# Designing a minibinder for the archaeal UPF0147 protein LFW35_00483

A tryptophan, the only one in the archaeal UPF0147 protein LFW35_00483, sits in the middle of this target's largely helical binding site. A 71-residue minibinder lays two helices against it and the surrounding mix of nonpolar, polar and charged side chains. Every structure and every effect on binding described here comes from calculation, not experiment.

Target: MDKKMQDIIEMLEIVTGDTSVPKNIRKALTEARDKLKSNDDLPVKVSSAVYSLDSVSEDINMPMHARTQIWTILSALEGIKTE

Starting binder: SRILRRIGNSLVDEMSSLQAAYDPYEELAARGDEEAAEAARELEEQLEEVDRQIIEVRRAMRRVRREEAAQ

Predicted starting complex, target first:
């Protein structure tokens, strides 16, 4: 697993462990993490993870610090495909 | 698009800066400082607006991606 992917997974783990973040949002982050750790092809893993994160990206109950973290995660994931 | 990503990155930086300014004023407001309470309220309003803008930028990025996939 390359360093960039490992960094993204670590960011996901930080937010999933943050109890100030609502449970439904933490579940979506856990799904995204699990998809990135799967044995699927890289484009499939990334697209699936992005889909999971976008399912909660507009949630009004998302704390502002989580929104910045999730934005950073989404940006890093989408950057993988443009490299 | 790259323009939308740049806008979103800038908004996230702004939110981080606003949060850093907000935290000490909120602490002073909790101790009864009325001037700090007013500053905290104004910063909270700015934080809420930047939050809405980030949501809209992400929404726009998804819309562009869907339109490109449909072509």
């Amino acid at each position: 697993m390359d360093k960039k992917m490992q960094d993204i997974i670590e960011m996901l783990e930080i937010v999933t462990g943050d109890t100030s973040v609502p449970k439904n949002i933490r579940k979506a982050l856990t799904e995204a993490r699990d998809k990135l750790k799967s044995n699927d092809d890289l484009p499939v893993k990334v697209s699936s993870a992005v889909y999971s994160l976008d399912s909660v990206s507009e949630d009004i109950n998302m704390p502002m610090h989580a929104r910045t973290q999730i934005w950073t995660i989404l940006s890093a994931l989408e950057g993988i495909k443009t490299e | 698009s790259r323009i939308l990503r740049r806008i979103g990155n800038s908004l996230v930086d702004e939110m981080s800066s606003l949060q850093a300014a907000y935290d000490p004023y909120e602490e002073l407001a909790a101790r009864g400082d009325e001037e700090a309470a007013e500053a905290a309220r104004e910063l909270e309003e700015q934080l809420e607006e930047v939050d809405r803008q980030i949501i809209e930028v992400r929404r726009a990025m998804r819309r562009v991606r869907r339109e490109e996939a449909a072509q």

Each variant adds mutations to the template, the best binder so far, and is discarded unless stated otherwise.

## The acidic rim and the site's center

What does Val12→Thr + Arg62→Tyr do? It is predicted to impair binding greatly. In the template, Val12 on helix 1 touches target Thr68 and Trp71, while Arg62 on helix 2 hydrogen-bonds to target Ser57 and pairs with target Glu58. The mutations add polarity to the first contact and remove charge from the second, but without a reliable modelled pose the cause is uncertain.

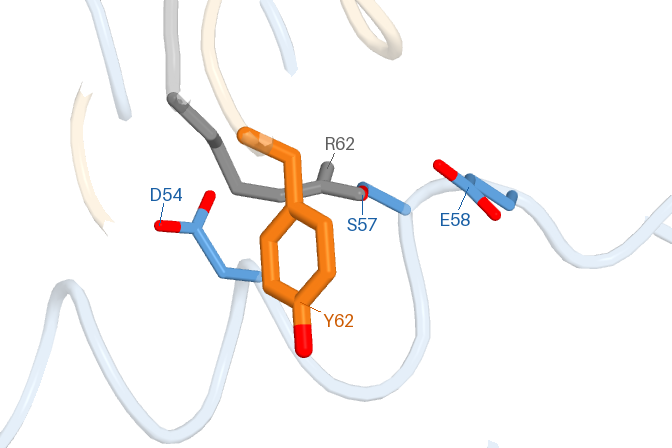
Arg62→Tyr, with the old side chain gray, the new one orange, and target Asp54, Ser57 and Glu58 blue. Here and below, any dashes link polar atoms that lie close in one sampled model; the text counts only contacts that most of the models share.

How does Arg5→Leu + Arg62→His fare? The calculation strongly disfavors it and cannot place the binder reliably. Leucine cannot reproduce Arg5's hydrogen bond to target Ser75 or salt bridge to target Glu78, though the mostly neutral histidine may also contribute.

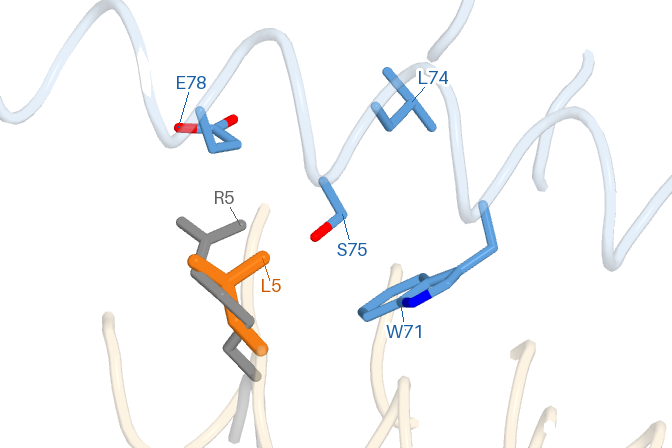
Arg5→Leu beside target Ser75 and Glu78.

What about Arg2→Ala + Asp51→Leu? Predicted binding is essentially unchanged. Arg2, in a loop, only grazed the target. Leu51 gives up a salt bridge with target Arg67 but lies against target Met64, Arg67 and Trp71 in a shifted pose, so nonpolar contact may compensate.

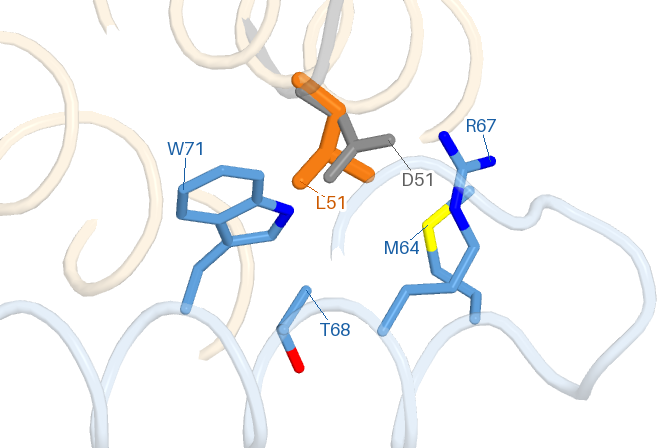
Asp51→Leu near target Met64, Arg67 and Trp71, with the old binder overlaid on the new pose.

What follows from Gly8→Leu + Ile54→Trp? The modelled interaction gets weaker. Ile54 rested on target Arg67, whereas the tryptophan reaches target Ser57, Trp71 and Leu74. The binder shifts, perhaps to accommodate the bulk, and Leu8 finds no lasting contact where glycine had brushed target Trp71.

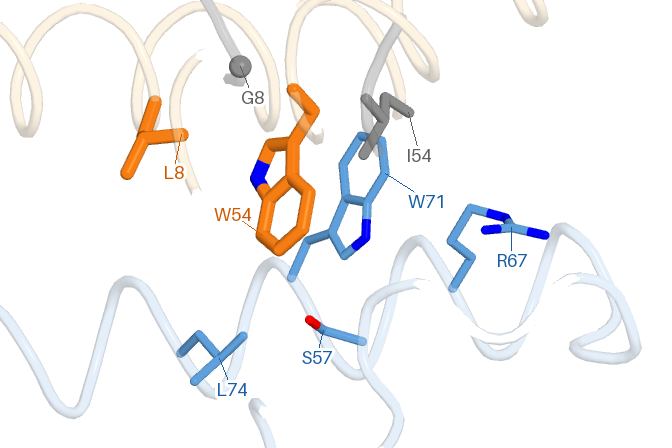
Gly8→Leu + Ile54→Trp with target Ser57, Arg67, Trp71 and Leu74.

How does Arg5→Met + Leu47→Met compare? It is predicted to impair binding. Met5 touches target Trp71, Ser75 and Glu78 without arginine's polar bonds, and Met47 scarcely reaches target Met64, where leucine had rested. Binder Arg58 also loses its salt bridge to target Glu78, possibly leaving that charge poorly matched.

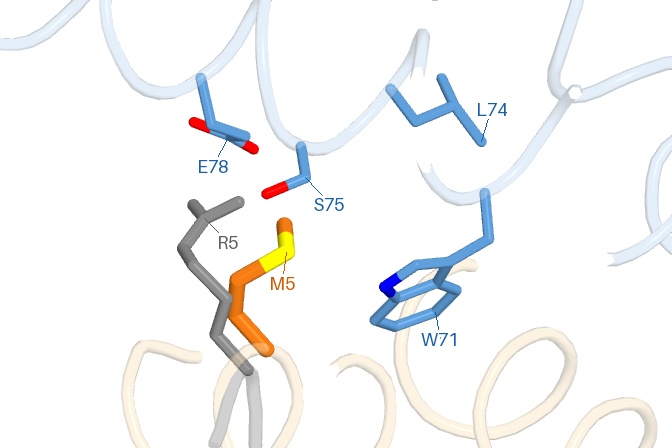
Arg5→Met beside target Trp71, Ser75 and Glu78.

And Arg58→Lys + Arg59→Gln? The calculation disfavors this pair. Lys58 stays positive and still touches target Trp71, but lacks arginine's salt bridges to target Asp54 and Glu78. Neutral Gln59 touches target Glu58 without the former charge pairing. Either loss could matter.

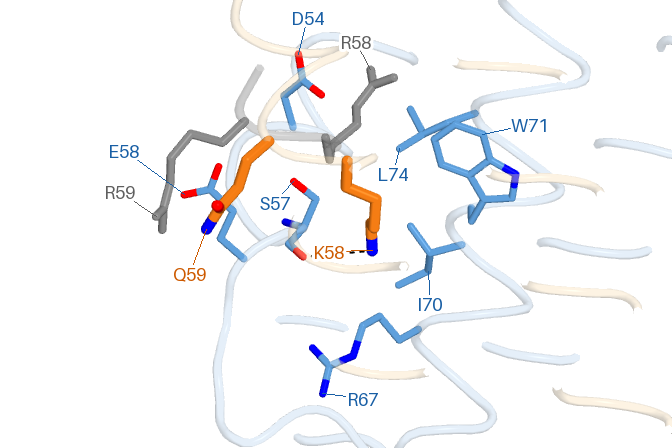
Arg58→Lys + Arg59→Gln with target Asp54, Glu58 and Trp71.

## The target's Met64 patch and the flanking charges

What happens with Val12→Thr + Met15→Val? Predicted binding drops sharply, and no dependable pose emerges. The original helix 1 residues together cover target Met64, Thr68 and Trp71, which a polar threonine and a shorter valine may do less well.

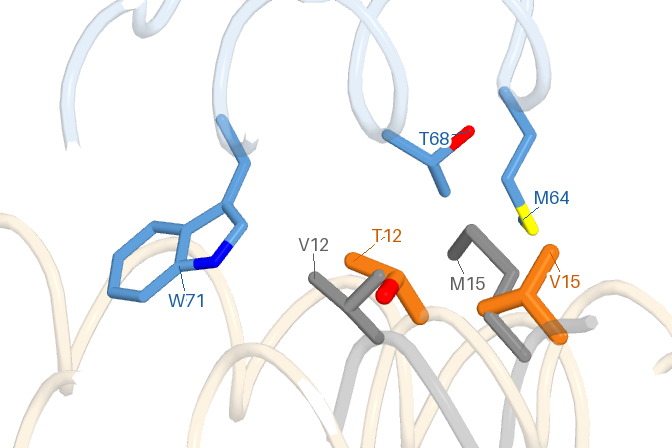
Val12→Thr + Met15→Val with target Met64, Thr68 and Trp71.

Where does Leu47→Trp + Arg58→Met lead? The modelled interaction stays about as strong. Trp47 keeps the contact with target Met64, and Met58 lies against target Ser57, Arg67 and Trp71. Arg58's salt bridges thus appear replaceable, at least in this combination.

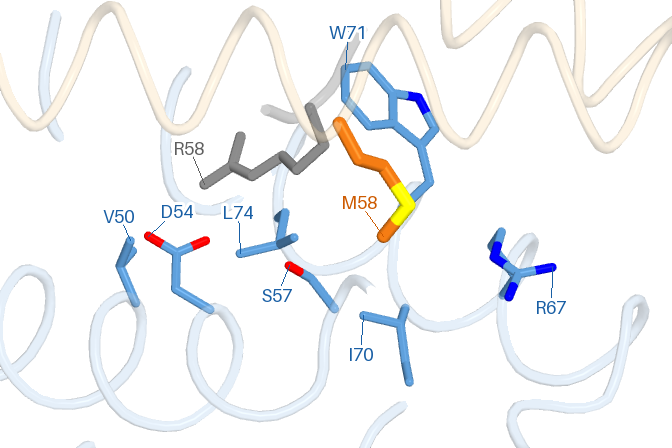
Arg58→Met among target Asp54, Ser57, Arg67 and Trp71.

What is the effect of Arg2→Glu + Glu48→Ser? The calculation shows no real preference. Glu2 loses a glancing contact with target Thr82, and Ser48, like glutamate, only skims target Met64. Both positions seem peripheral.

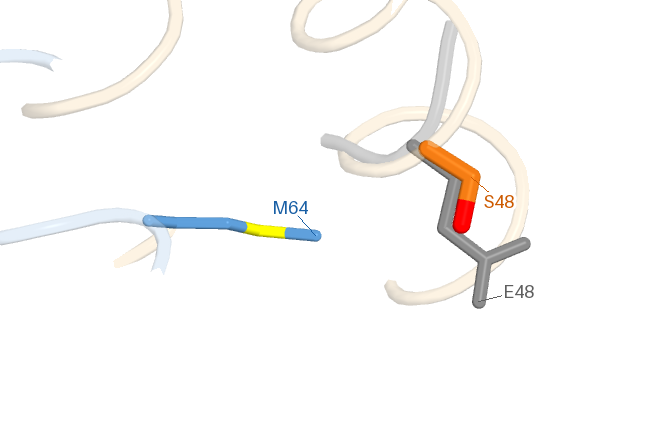
Glu48→Ser near target Met64.

How about Leu4→Trp + Arg59→Asn? It is predicted to impair binding severely. Leu4 barely reached target Trp71, and asparagine cannot keep Arg59's salt bridge to target Glu58. With no trustworthy pose, neither added bulk nor lost charge can be singled out.

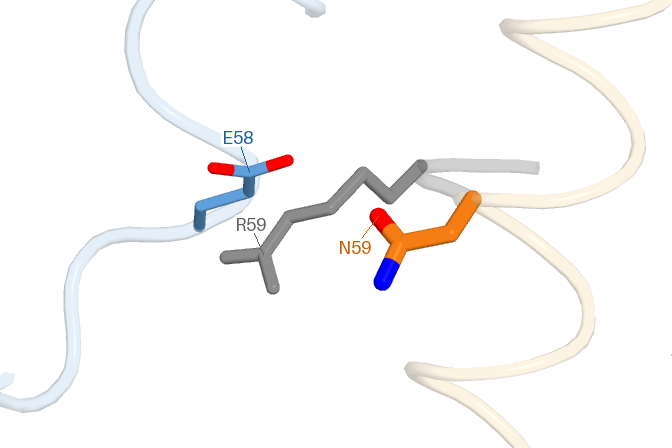
Arg59→Asn near target Glu58.

What comes of Met15→Trp + Asp51→Glu? The modelled interaction weakens. Trp15 keeps methionine's partners and adds target His65. Glu51 retains the negative charge but loses target Arg67, as does binder Ile54, while binder Leu47 leaves target Met64. The larger side chains may disturb their neighbors' fit.

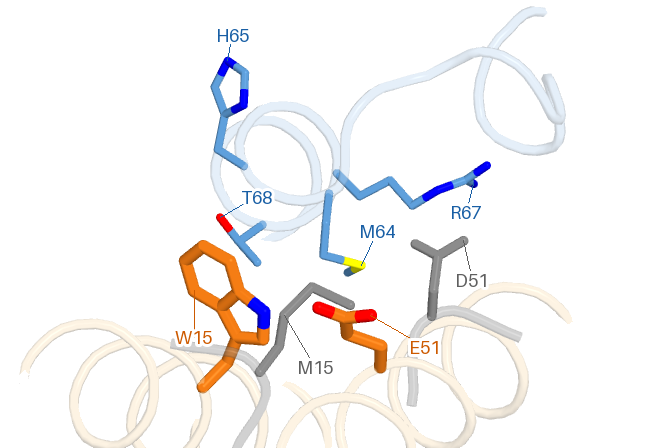
Met15→Trp + Asp51→Glu with target Met64, His65, Arg67 and Thr68.

## Around target Ser75 and Asp54

How does Arg5→Lys + Arg65→Pro turn out? It is disfavored by the calculation. Lys5 touches target Ser75 but makes neither of arginine's polar bonds, suggesting that charge alone is insufficient. Arg65 had no stable target partner, although proline could disturb helix 2.

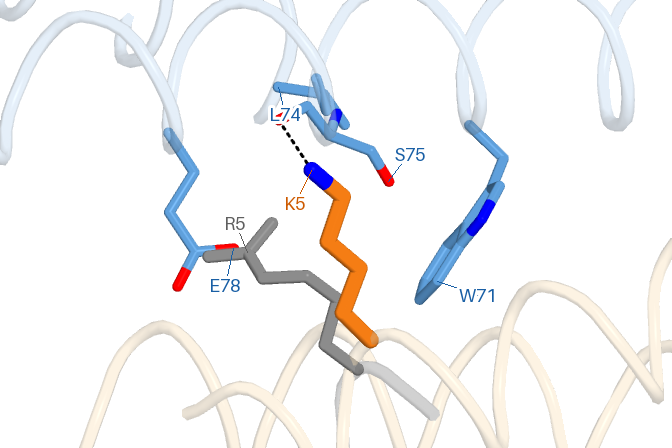
Arg5→Lys beside target Ser75 and Glu78.

What does Arg5→Tyr + Met15→Tyr bring? The modelled interaction gets much weaker. Tyr15 preserves methionine's contacts, and Tyr5 hydrogen-bonds to target Glu78. That glutamate, however, loses its salt bridges to binder positions 5 and 58, which may explain part of the decline.

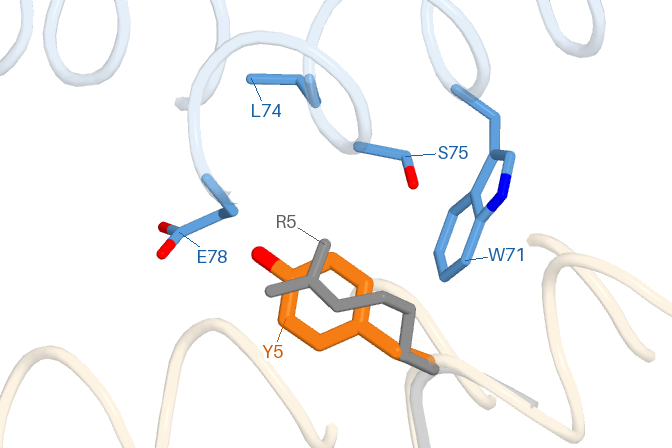
Arg5→Tyr beside target Trp71, Ser75 and Glu78.

What about Gly8→Phe + Glu14→Lys? It is predicted to improve binding greatly and becomes the template. Where glycine offered almost nothing, Phe8 lies against target Trp71, Leu74 and Ser75, plausibly filling an open space with a flat, nonpolar ring. Binder Met15 gains target Trp71, and binder Asn9 moves its hydrogen bond from that tryptophan to target Ser75. Position 14 has no lasting contact before or after, so the contacts point toward Phe8, but no variant isolates either mutation.

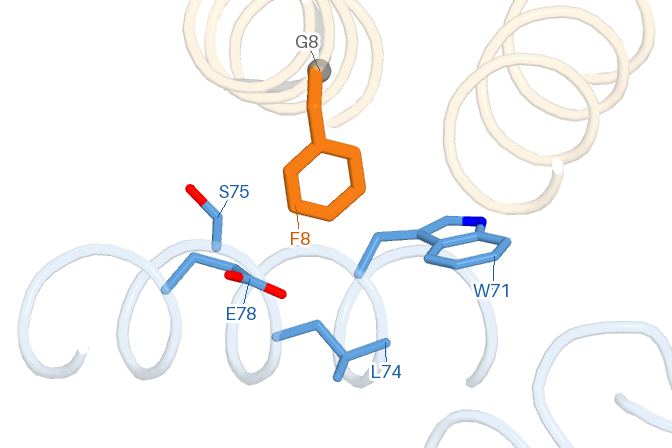
Gly8→Phe near target Trp71, Leu74 and Ser75, with the old binder overlaid on the new pose.

How does this template respond to Arg6→Pro + Arg62→Ile? The calculation favors the variant, and both mutations are carried forward. Arg62 had been forming salt bridges with target Asp54 and Glu58, whereas isoleucine simply rests against that aspartate. Position 6 on helix 1 makes no regular target contact either way. The contacts do not explain the gain.

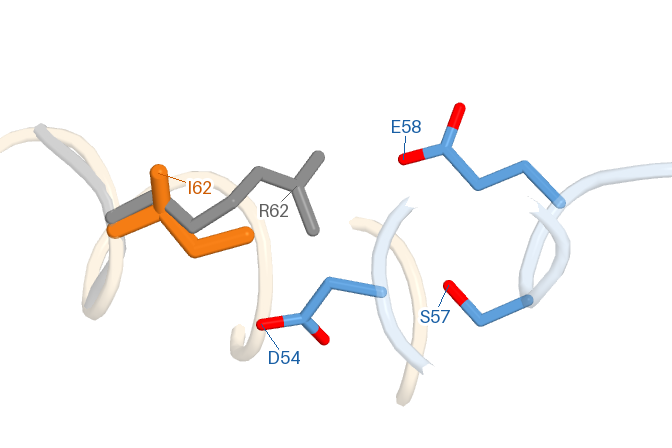
Arg62→Ile beside target Asp54, Ser57 and Glu58.

## Around target Arg67 and Thr68

What happens with Leu47→Gly + Asp51→Trp? It is predicted to impair binding substantially. Gly47 abandons target Met64 and may loosen helix 2. Trp51 spreads across target Glu58, Asp59, Ile60, Arg67 and Trp71, but forfeits aspartate's salt bridge to target Arg67 and hydrogen bond to target Trp71. Broader contact apparently fails to offset these losses.

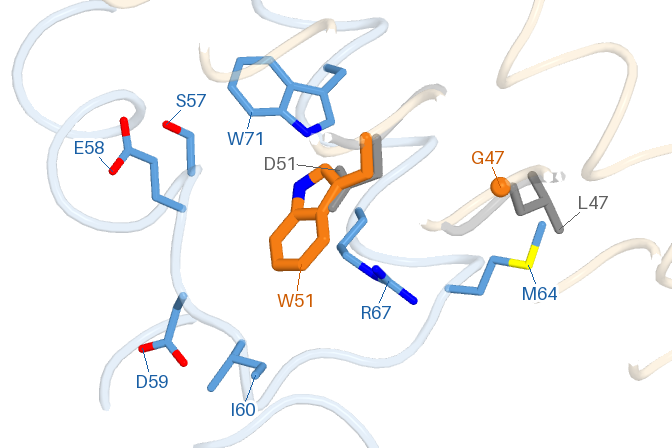
Leu47→Gly + Asp51→Trp with target Glu58, Met64, Arg67 and Trp71.

And Phe8→Thr + Met15→Ser? The modelled interaction becomes far weaker. Thr8 loses the ring's contacts, while Ser15 offers only a hydrogen bond to target Thr68, where methionine had spanned target Met64, Arg67, Thr68 and Trp71. Small polar residues probably leave too much of the central tryptophan uncovered.

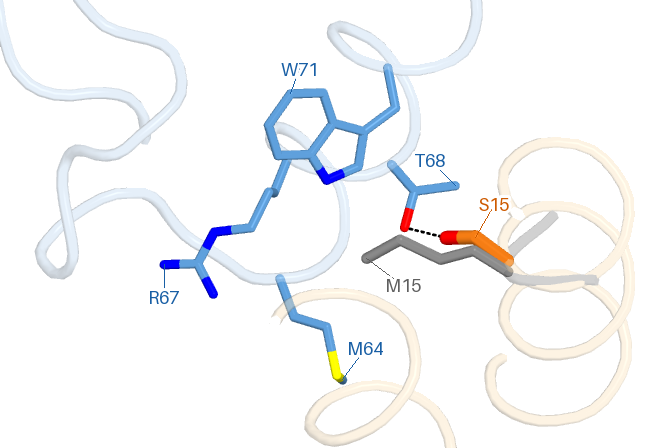
Met15→Ser among target Met64, Arg67, Thr68 and Trp71.

How does Ser16→Glu + Gln19→Arg fare? The calculation disfavors it. On helix 1, Glu16 keeps serine's hydrogen bond to target Thr72. Arg19 still touches target His65 and Thr68 but loses glutamine's hydrogen bond to the latter, and binder Val12 slips off target Thr72. The smaller, neutral pair may fit more closely.

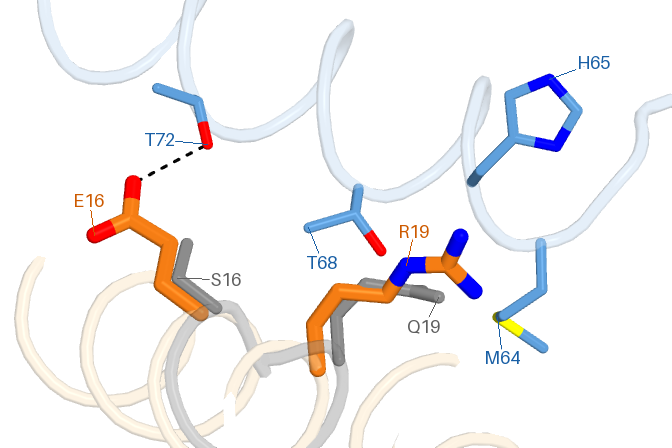
Ser16→Glu + Gln19→Arg with target His65, Thr68 and Thr72.

## The whole interface

The best design carries Arg6→Pro + Gly8→Phe + Glu14→Lys + Arg62→Ile. Its interface is modelled with confidence, and it is predicted to bind far better than the starting binder.

Final binder: SRILRPIFNSLVDKMSSLQAAYDPYEELAARGDEEAAEAARELEEQLEEVDRQIIEVRRAMIRVRREEAAQ

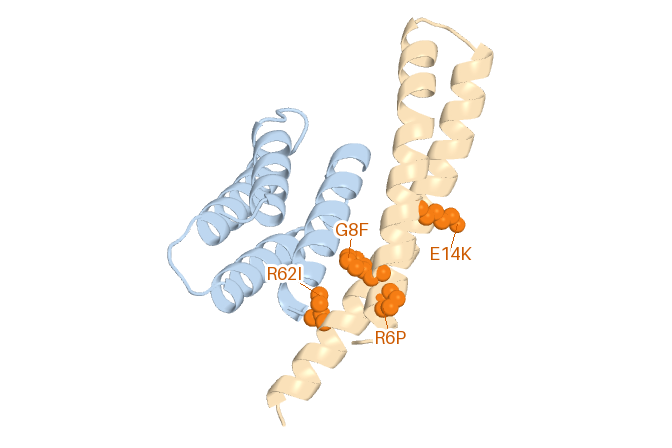
The final complex, with the target pale blue, the binder pale orange and the mutated side chains as orange spheres.

The predictions favor nonpolar cover around target Trp71, supplied by binder Phe8, Val12, Met15, Ile54 and Ile55. Target Met64 is suited by a substantial hydrophobic residue, leucine or possibly tryptophan, at binder position 47.

Around this core, they favor arginine at binder position 5, facing target Glu78, and retain neutral hydrogen bonders at binder positions 9, 16 and 19. Binder Arg58, Arg59 and Arg65 meet the target's acidic rim, and binder Asp51 pairs with target Arg67. Not every salt bridge seems necessary: in their respective pairs, binder Leu51 and Met58 are tolerated and Ile62 is favored.

The calculations discourage variants that replace binder Arg5 or Arg59, put small polar residues at positions 8, 12 or 15, or place bulky aromatic rings at 15, 51 or 54. Because every variant changes two residues, these preferences for individual positions remain inferences.